# Side-chain replacements in a minibinder against a RelE/ParE family toxin

The surface covered by the binder was a mostly helical stretch near the N terminus of the target, a type II toxin-antitoxin system RelE/ParE family toxin from an unclassified Erythrobacter. It had a nonpolar centre around a tryptophan, with arginines on one side and aspartates on the other.

Target sequence: MRLVVRPSVRRDLALIWTDTANRWGIDQADAYVAAINARFGGIADFPSSYPEYRSKRAAFRKAASGEHLIFYVVTADRVEVVRVLHNRMDVDEMLG

Starting binder, 63 residues: MSKKNQAEFIILQIKELDVSSYSKSKQKEKQKFLKQGYEMIKNNASKEELFEFMKKFVKKFLQ

Predicted starting complex, target first:
């Protein structure tokens, strides 16, 4: 299925990469975001295979990668990645 | 993961960040960052140089 990444995810990934590089070094940060990107591929291939998540505002699906959750929605013709959030965040607040 | 992949990742995050709600001055600054990033890739900047570049971008736009 076609995959679209919303602009909000660009902010999320930039912060994840930079924080990971600051804490554990550049090579660890590269590997970490590569795993997230690989999970985007899995989501595009099997968009209904990951658990549903319902916030106060909308329904999403979530797929894990490391300590982060990838939140996405599925329409008739595409998958949209909406956010990538740390698993300890207040997801309802962050998803809005 | 190669230096090429790291550079592509960095450029993609900067390029696709939505800055339409920022001031015109900030929007122009993003374009300057993007041009600088492409030039660093052309000049074979090191992983460390690319990391410092990304840290500057994050500080200016995301924090």
């Amino acid at each position: 299925m076609r995959l679209v990444v919303r602009p909000s995810v660009r902010r999320d990934l930039a912060l994840i990469w930079t924080d990971t590089a600051n804490r554990w070094g550049i090579d660890q940060a590269d590997a970490y975001v590569a795993a997230i990107n690989a999970r985007f591929g899995g989501i595009a291939d099997f968009p209904s295979s990951y658990p549903e998540y319902r916030s106060k505002r909308a329904a999403f699906r979530k797929a894990a990668s490391g300590e982060h959750l990838i939140f996405y929605v599925v329409t008739a013709d595409r998958v949209e990645v909406v956010r990538v959030l740390h698993n300890r965040m207040d997801v309802d607040e962050m998803l809005g | 993961m190669s230096k090429k992949n790291q550079a592509e990742f960095i450029i993609l995050q900067i390029k696709e960040l939505d800055v339409s709600s920022y001031s015109k001055s900030k929007q122009k600054e993003k374009q300057k960052f993007l041009k600088q990033g492409y030039e660093m890739i052309k000049n074979n900047a090191s992983k460390e140089e690319l990391f410092e570049f990304m840290k500057k971008f994050v500080k200016k736009f995301l924090q």

All structures and binding outcomes described here were computational predictions, and none was measured.

Helices 1 and 3 of the binder lay against target W17. The end of helix 1 and the following loop faced target R10 and R11, while the start of helix 3 faced target I26 and D27. Each variant was made from the running best, initially the starting design, and compared with it.

## Variant 1: L17T

Binder L17, in the loop after helix 1, rested against target R11. Its replacement with threonine was predicted to be tolerated, without benefit, and was not kept. T17 had no stable contact and binder L62 left target L15, but binder F51 and K55 gained contacts with target T18, which may have compensated.

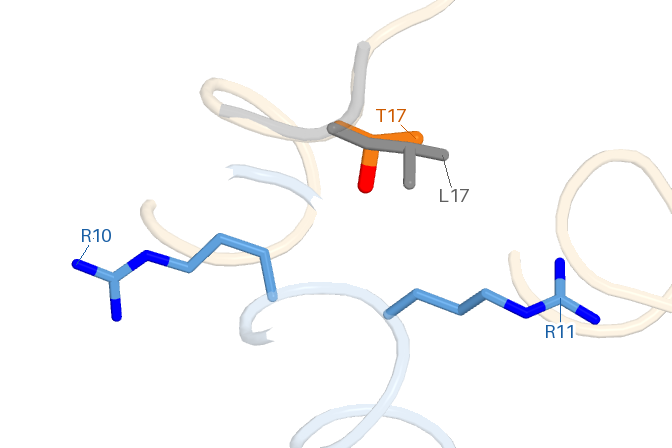
L17T near target R10 and R11, with the old side chain in gray, the new one in orange and target residues in blue. Throughout, dashed lines are the polar contacts of just the one model drawn; only those that persist from model to model count as bonds in the text.

## Variant 2: F51L

In helix 3, binder F51 lay among target W17, A21, N22 and I26. Leucine here was predicted to be severely damaging. The binder could no longer be placed reliably on the target, possibly because leucine was too small to fill a site suited to a broad aromatic ring.

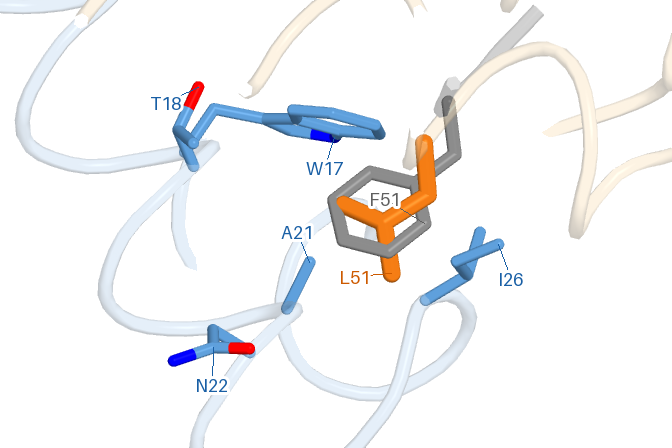
F51L with target W17, T18, A21, N22 and I26.

## Variant 3: E16F+F51N

Binder E16, in helix 1, formed a salt bridge with target R10, and F51 occupied the site beside target W17. Replacing them with phenylalanine and asparagine was predicted to be highly damaging, and no dependable complex emerged. Loss of the charge pair, loss of the ring at position 51, or both could have been responsible.

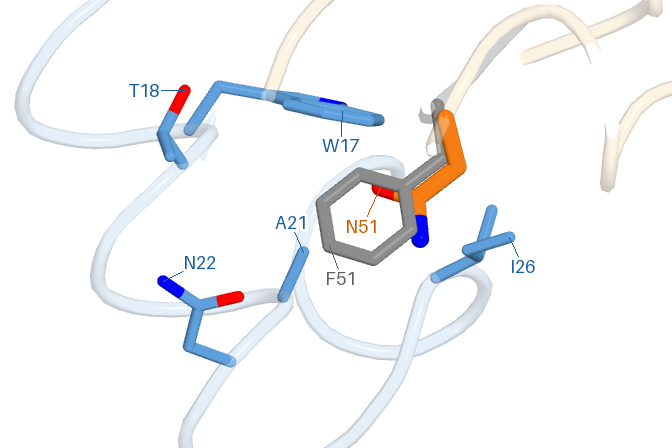
F51N among target W17, T18, A21, N22 and I26.

## Variant 4: E16D

This replacement shortened the binder's acidic partner for target R10 by one methylene group. It was predicted to be damaging and was discarded. D16 kept the salt bridge and binder Q13 gained target A14, but binder L17 lost target R11. The shorter reach may have displaced the neighbouring loop.

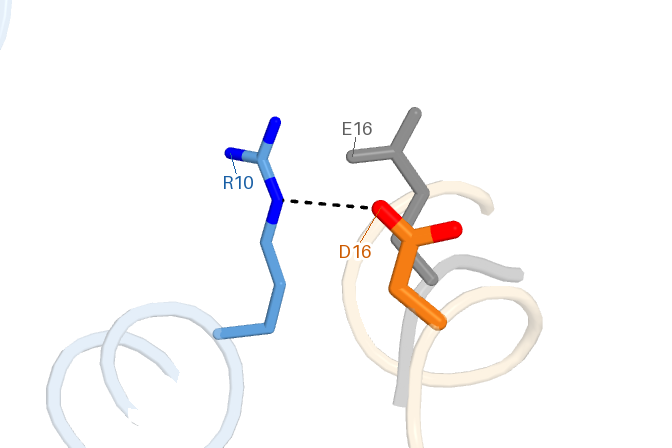
E16D beside target R10.

## Variant 5: E16L+Q63D

Leucine replaced binder E16, the partner of target R10, and aspartate replaced the terminal Q63, which only grazed target L15. The prediction was strongly damaging, with no trustworthy binding arrangement. Removal of the salt bridge was a plausible cause, although the added terminal charge was not examined separately.

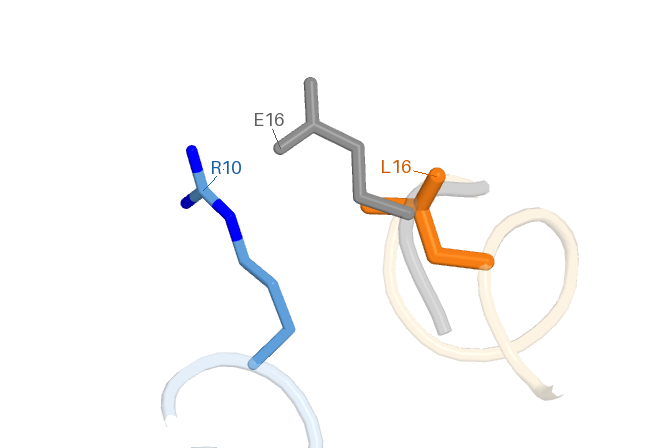
E16L next to target R10.

## Variant 6: E16R+K55L

The binder's charge opposite target R10 was reversed, and leucine replaced K55, a helix 3 residue in marginal contact with target T18 and N22. Together these were predicted to be severely damaging. The binder's position became uncertain, perhaps through repulsion between the arginines, though K55L may have contributed.

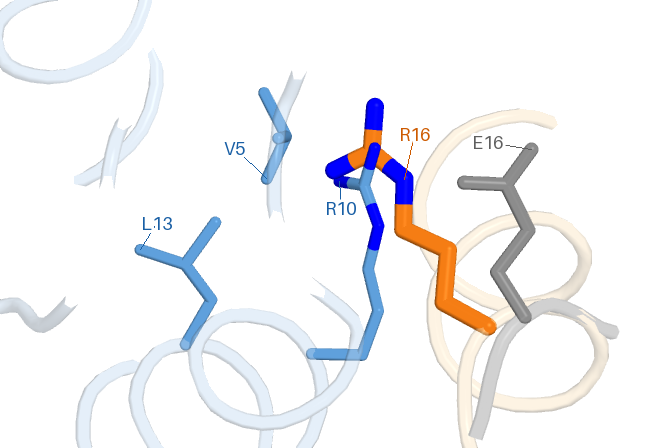
E16R, superimposed on the earlier design's pose, with target V5, R10 and L13.

## Variant 7: N5T+K55Q

Binder N5, in the loop before helix 1, had no persistent target contact, while K55 brushed target T18 and N22. This pair of replacements was predicted to be advantageous and became the running best. Q55 formed a hydrogen bond with target N22, whereas T5 remained unengaged. The pairing of amides offered a likely explanation, but neither replacement was tried alone.

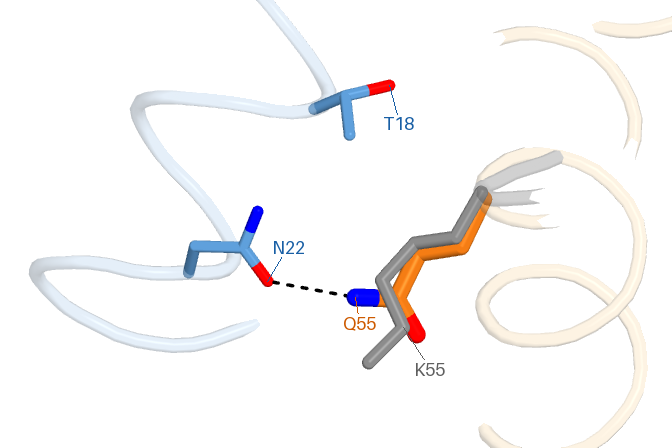
K55Q with target T18 and N22.

## Variant 8: L17I

Binder L17, the loop residue against target R11, was exchanged for its isomer. Isoleucine was predicted to be advantageous and was carried forward. I17 touched both R10 and R11, suggesting that its branching better fitted the nonpolar stems of these target arginines. Contacts also shifted farther away: binder Q6 gained target V33, A34 and a hydrogen bond to N37, while binder M1, Q6 and F9 lost target D30, W17 and L13, respectively.

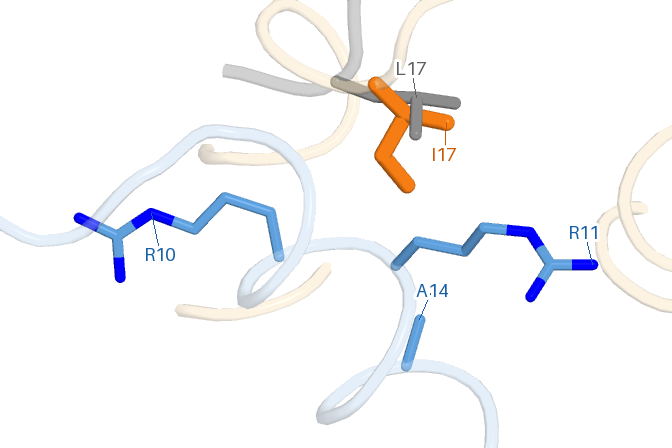
L17I near target R10, R11 and A14.

## Variant 9: Q6A

Binder Q6, in helix 1, now touched target D30, V33 and A34 and was hydrogen-bonded to N37. Truncation to alanine was predicted to be tolerated, leaving the running best unchanged. A6 retained only D30 and V33, so the longer side chain and its hydrogen bond apparently added little.

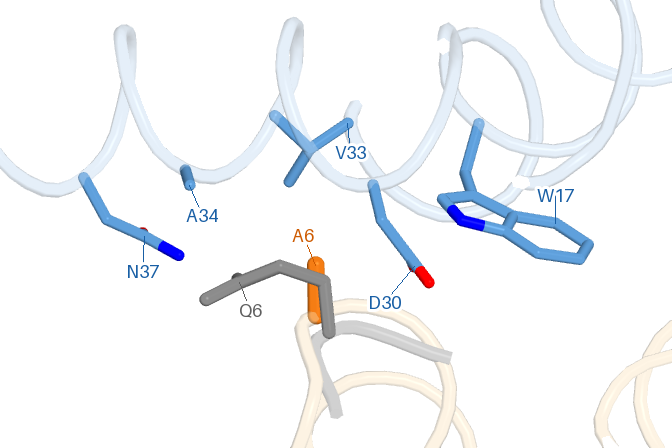
Q6A with target W17, D30, V33, A34 and N37.

## Variant 10: Q6A+K47R

The same truncation near target D30 was combined with arginine at binder K47, a helix 3 residue that lay along target I26 and paired with D27. The predicted effect was neutral, and the variant was not adopted. R47 preserved both interactions, as expected of another long, positive side chain. A6 kept target D30 and V33, and binder I10 also reached V33.

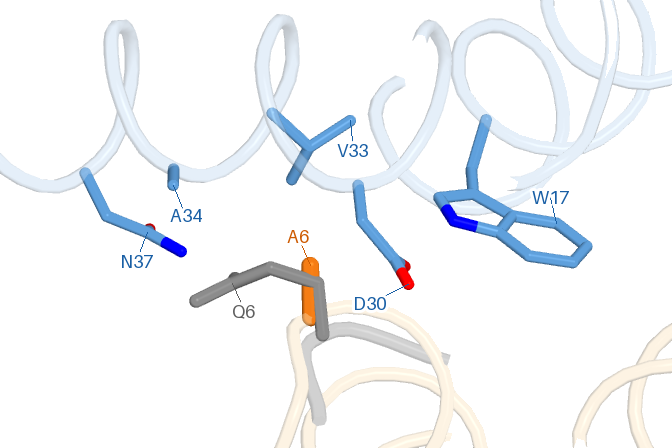
Q6A facing target W17, D30, V33, A34 and N37.

## Variant 11: E16D

Binder E16, still salt-bridged to target R10, was shortened in a design that now carried T5, I17 and Q55. Here aspartate was predicted to be tolerated, though it was not retained. D16 only skimmed target P7 and R10. The contacts did not explain why it fared better than in variant 4, where the salt bridge had survived.

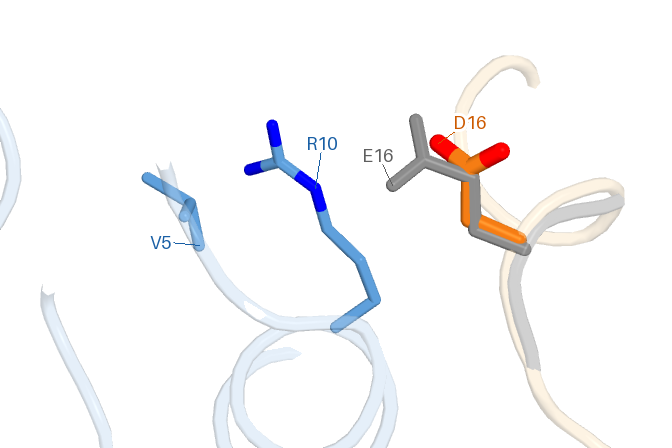
E16D with target V5 and R10.

## Variant 12: I10Y+E48V

Binder I10, in helix 1, sat against target A14 and W17, and E48, in helix 3, lightly touched target I26. Tyrosine and valine at these positions were predicted to be strongly damaging. Y10 added target L13, and V48 stayed marginal. Binder Q6 traded target A34 and N37 for W17 and a backbone hydrogen bond to D30, while binder A7 lost its own backbone bond to D30. The bulky ring may have shifted helix 1, but an effect of valine, a poor helix former, could not be excluded.

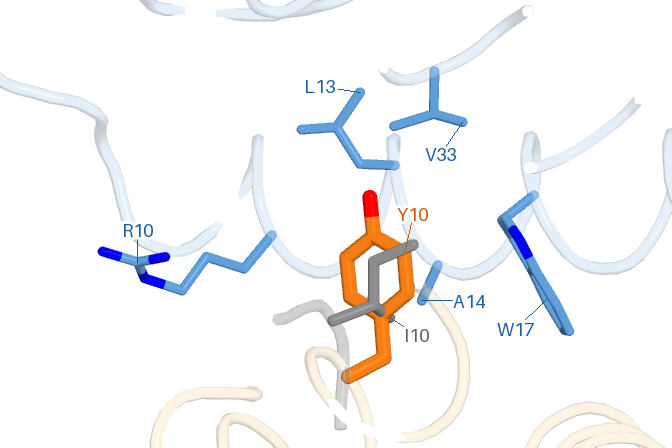
I10Y among target R10, L13, A14, W17 and V33.

## Variant 13: Q6D+K47N

Aspartate replaced binder Q6 beside target D30, and asparagine replaced K47, the partner of target D27. The combination was predicted to be highly damaging and gave no reliable model of the complex. Both changes made the binder more negative opposite an acidic patch, which was probably unfavorable.

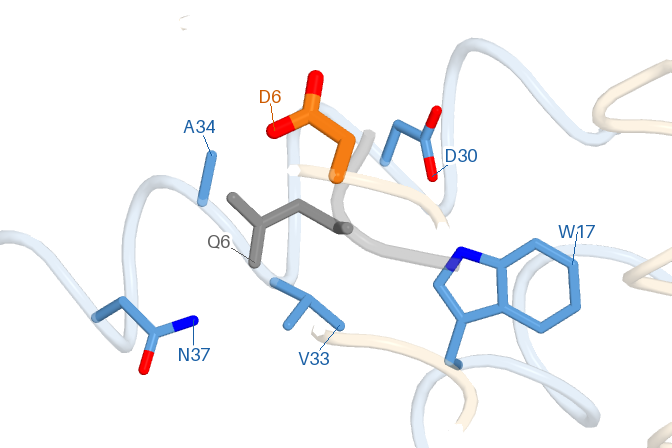
Q6D, overlaid on the earlier design's pose, with target W17, D30, V33, A34 and N37.

## Variant 14: K47D

Binder K47, in contact with target I26 and D27, was changed to aspartate on its own. This was predicted to be severely damaging, and the binding arrangement was left unresolved. A short acid would be expected to repel D27 and cover less of I26.

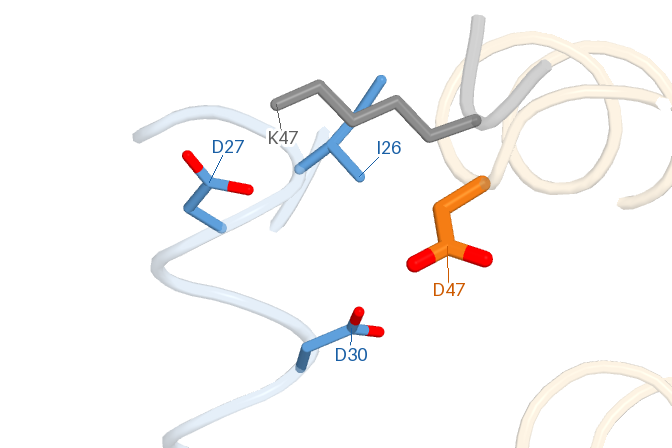
K47D, placed on the earlier design's pose, with target I26, D27 and D30.

## Variant 15: Q6A+Q13N

Two glutamines in binder helix 1 were shortened: Q6, which contacted target D30, V33, A34 and N37, and Q13, which was hydrogen-bonded to target R10. Predicted to be advantageous, this variant became the running best. A6 kept D30 and V33, N13 touched R10 without the hydrogen bond, and binder I10 gained target L13. Because Q6A alone had been neutral, the gain probably arose from Q13N or the combination, perhaps through closer seating of the helix.

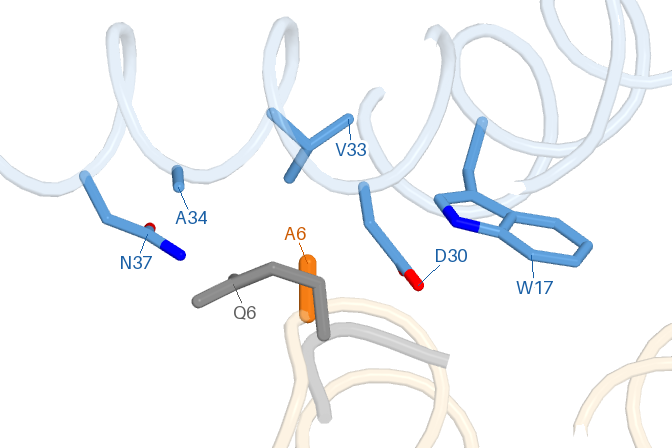
Q6A alongside target W17, D30, V33, A34 and N37.

## Variant 16: E16D+Y38V

Shortening of binder E16 opposite target R10 was paired with valine at Y38, a helix 2 residue with no lasting target contact. The pair was predicted to be tolerated and was not carried forward. D16 made only glancing contact with target P7 and R10, V38 stayed off the interface, and binder I10 lost target L13, apparently at little cost.

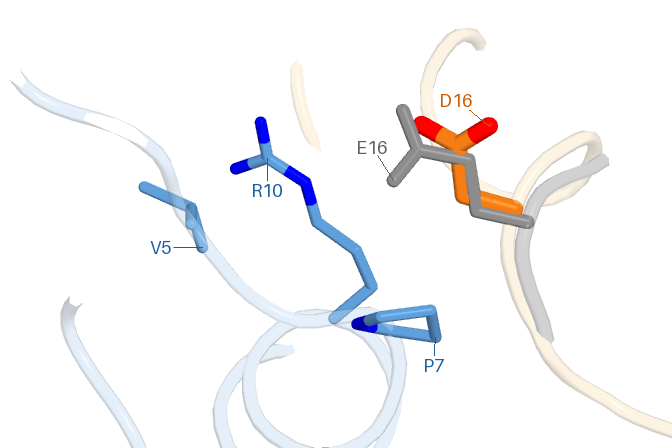
E16D near target V5, P7 and R10.

## Variant 17: E16D+M54L

Aspartate again replaced binder E16, the partner of target R10, while leucine replaced M54, which met target A14 and W17 from helix 3. These changes were predicted to be tolerated, and the running best stood. D16 held the salt bridge, L54 kept only W17, and binder I10 lost target L13. Leucine seemed to supply enough nonpolar cover for the tryptophan.

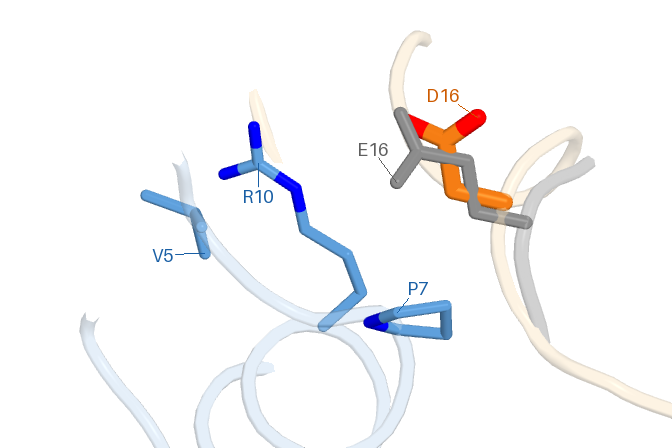
E16D with target V5, P7 and R10.

## Variant 18: N44G+K60M

Neither binder N44, in the loop before helix 3, nor K60, within that helix, engaged the target consistently. Their replacement was predicted to be neutral and was not kept. G44 and M60 likewise made no stable contacts, which probably accounted for the result.

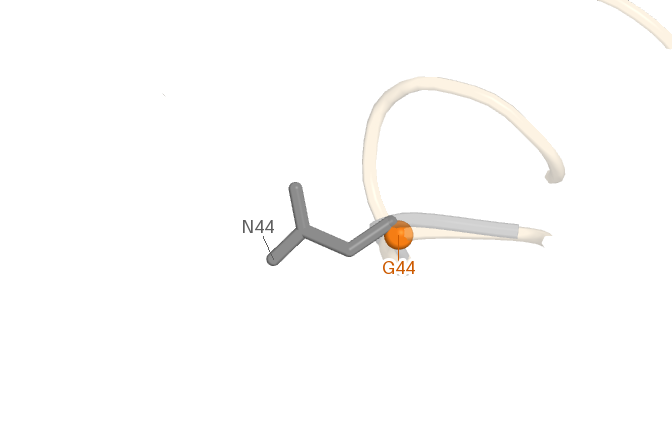
N44G, with no target residue close enough to be drawn.

## Variant 19: N13S+V58A

Binder N13 touched target R10, and V58, in helix 3, rested on target L15 and T18. Reducing them to serine and alanine was predicted to be strongly damaging. S13 still met R10, but A58 scarcely reached T18 and lost L15. Binder I10 exchanged target L13 for V33, and binder L62 gained target A14. A gap beneath helix 3 was a plausible cause, although the replacements were not separated.

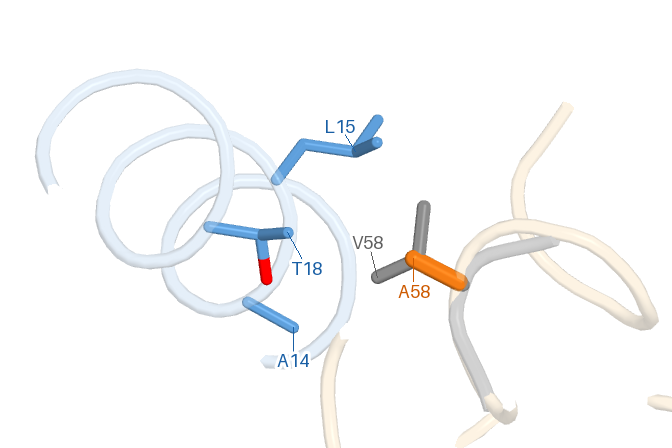
V58A beside target A14, L15 and T18.

## The final design and the target's preferences

The overall best was variant 15, which carried N5T+Q6A+Q13N+L17I+K55Q. Relative to the start, this set was predicted to be strongly advantageous, and the interface was modelled with confidence.

Final sequence: MSKKTAAEFIILNIKEIDVSSYSKSKQKEKQKFLKQGYEMIKNNASKEELFEFMQKFVKKFLQ

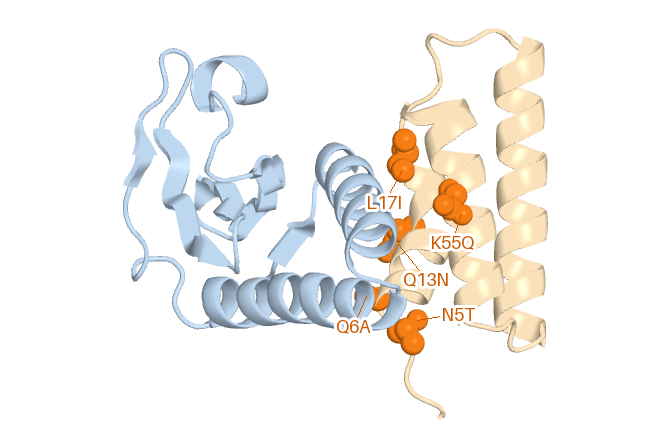
The whole final complex, with the target in pale blue, the binder in pale orange and side chains that differ from the start as orange spheres.

The predictions favored a closely fitted nonpolar centre around target W17, supplied by binder I10, F51 and M54 and extended toward target L15 by V58 and L62. The clearest preference was for phenylalanine at binder position 51, where leucine was severely damaging, whereas position 54 accepted leucine. Variants that enlarged I10 or shrank V58 fared poorly, although each carried a second replacement.

At the target's acidic edge, the predictions favored lysine or arginine at binder position 47, opposite D27, and a neutral residue at position 6, where alanine sufficed. At the basic edge around target R10 and R11, they favored isoleucine at binder position 17 and an acid at position 16, with glutamate the safer choice and aspartate tolerated only in the later designs. Binder N13 against target R10 and Q55 against target N22 each belonged to an advantageous pair.

The changes to avoid, according to these predictions, were removal of the ring at binder position 51 and an acid at position 47. Evidence from paired replacements also argued against a nonpolar or positive residue at position 16 and against making the binder more negative opposite target D27 and D30.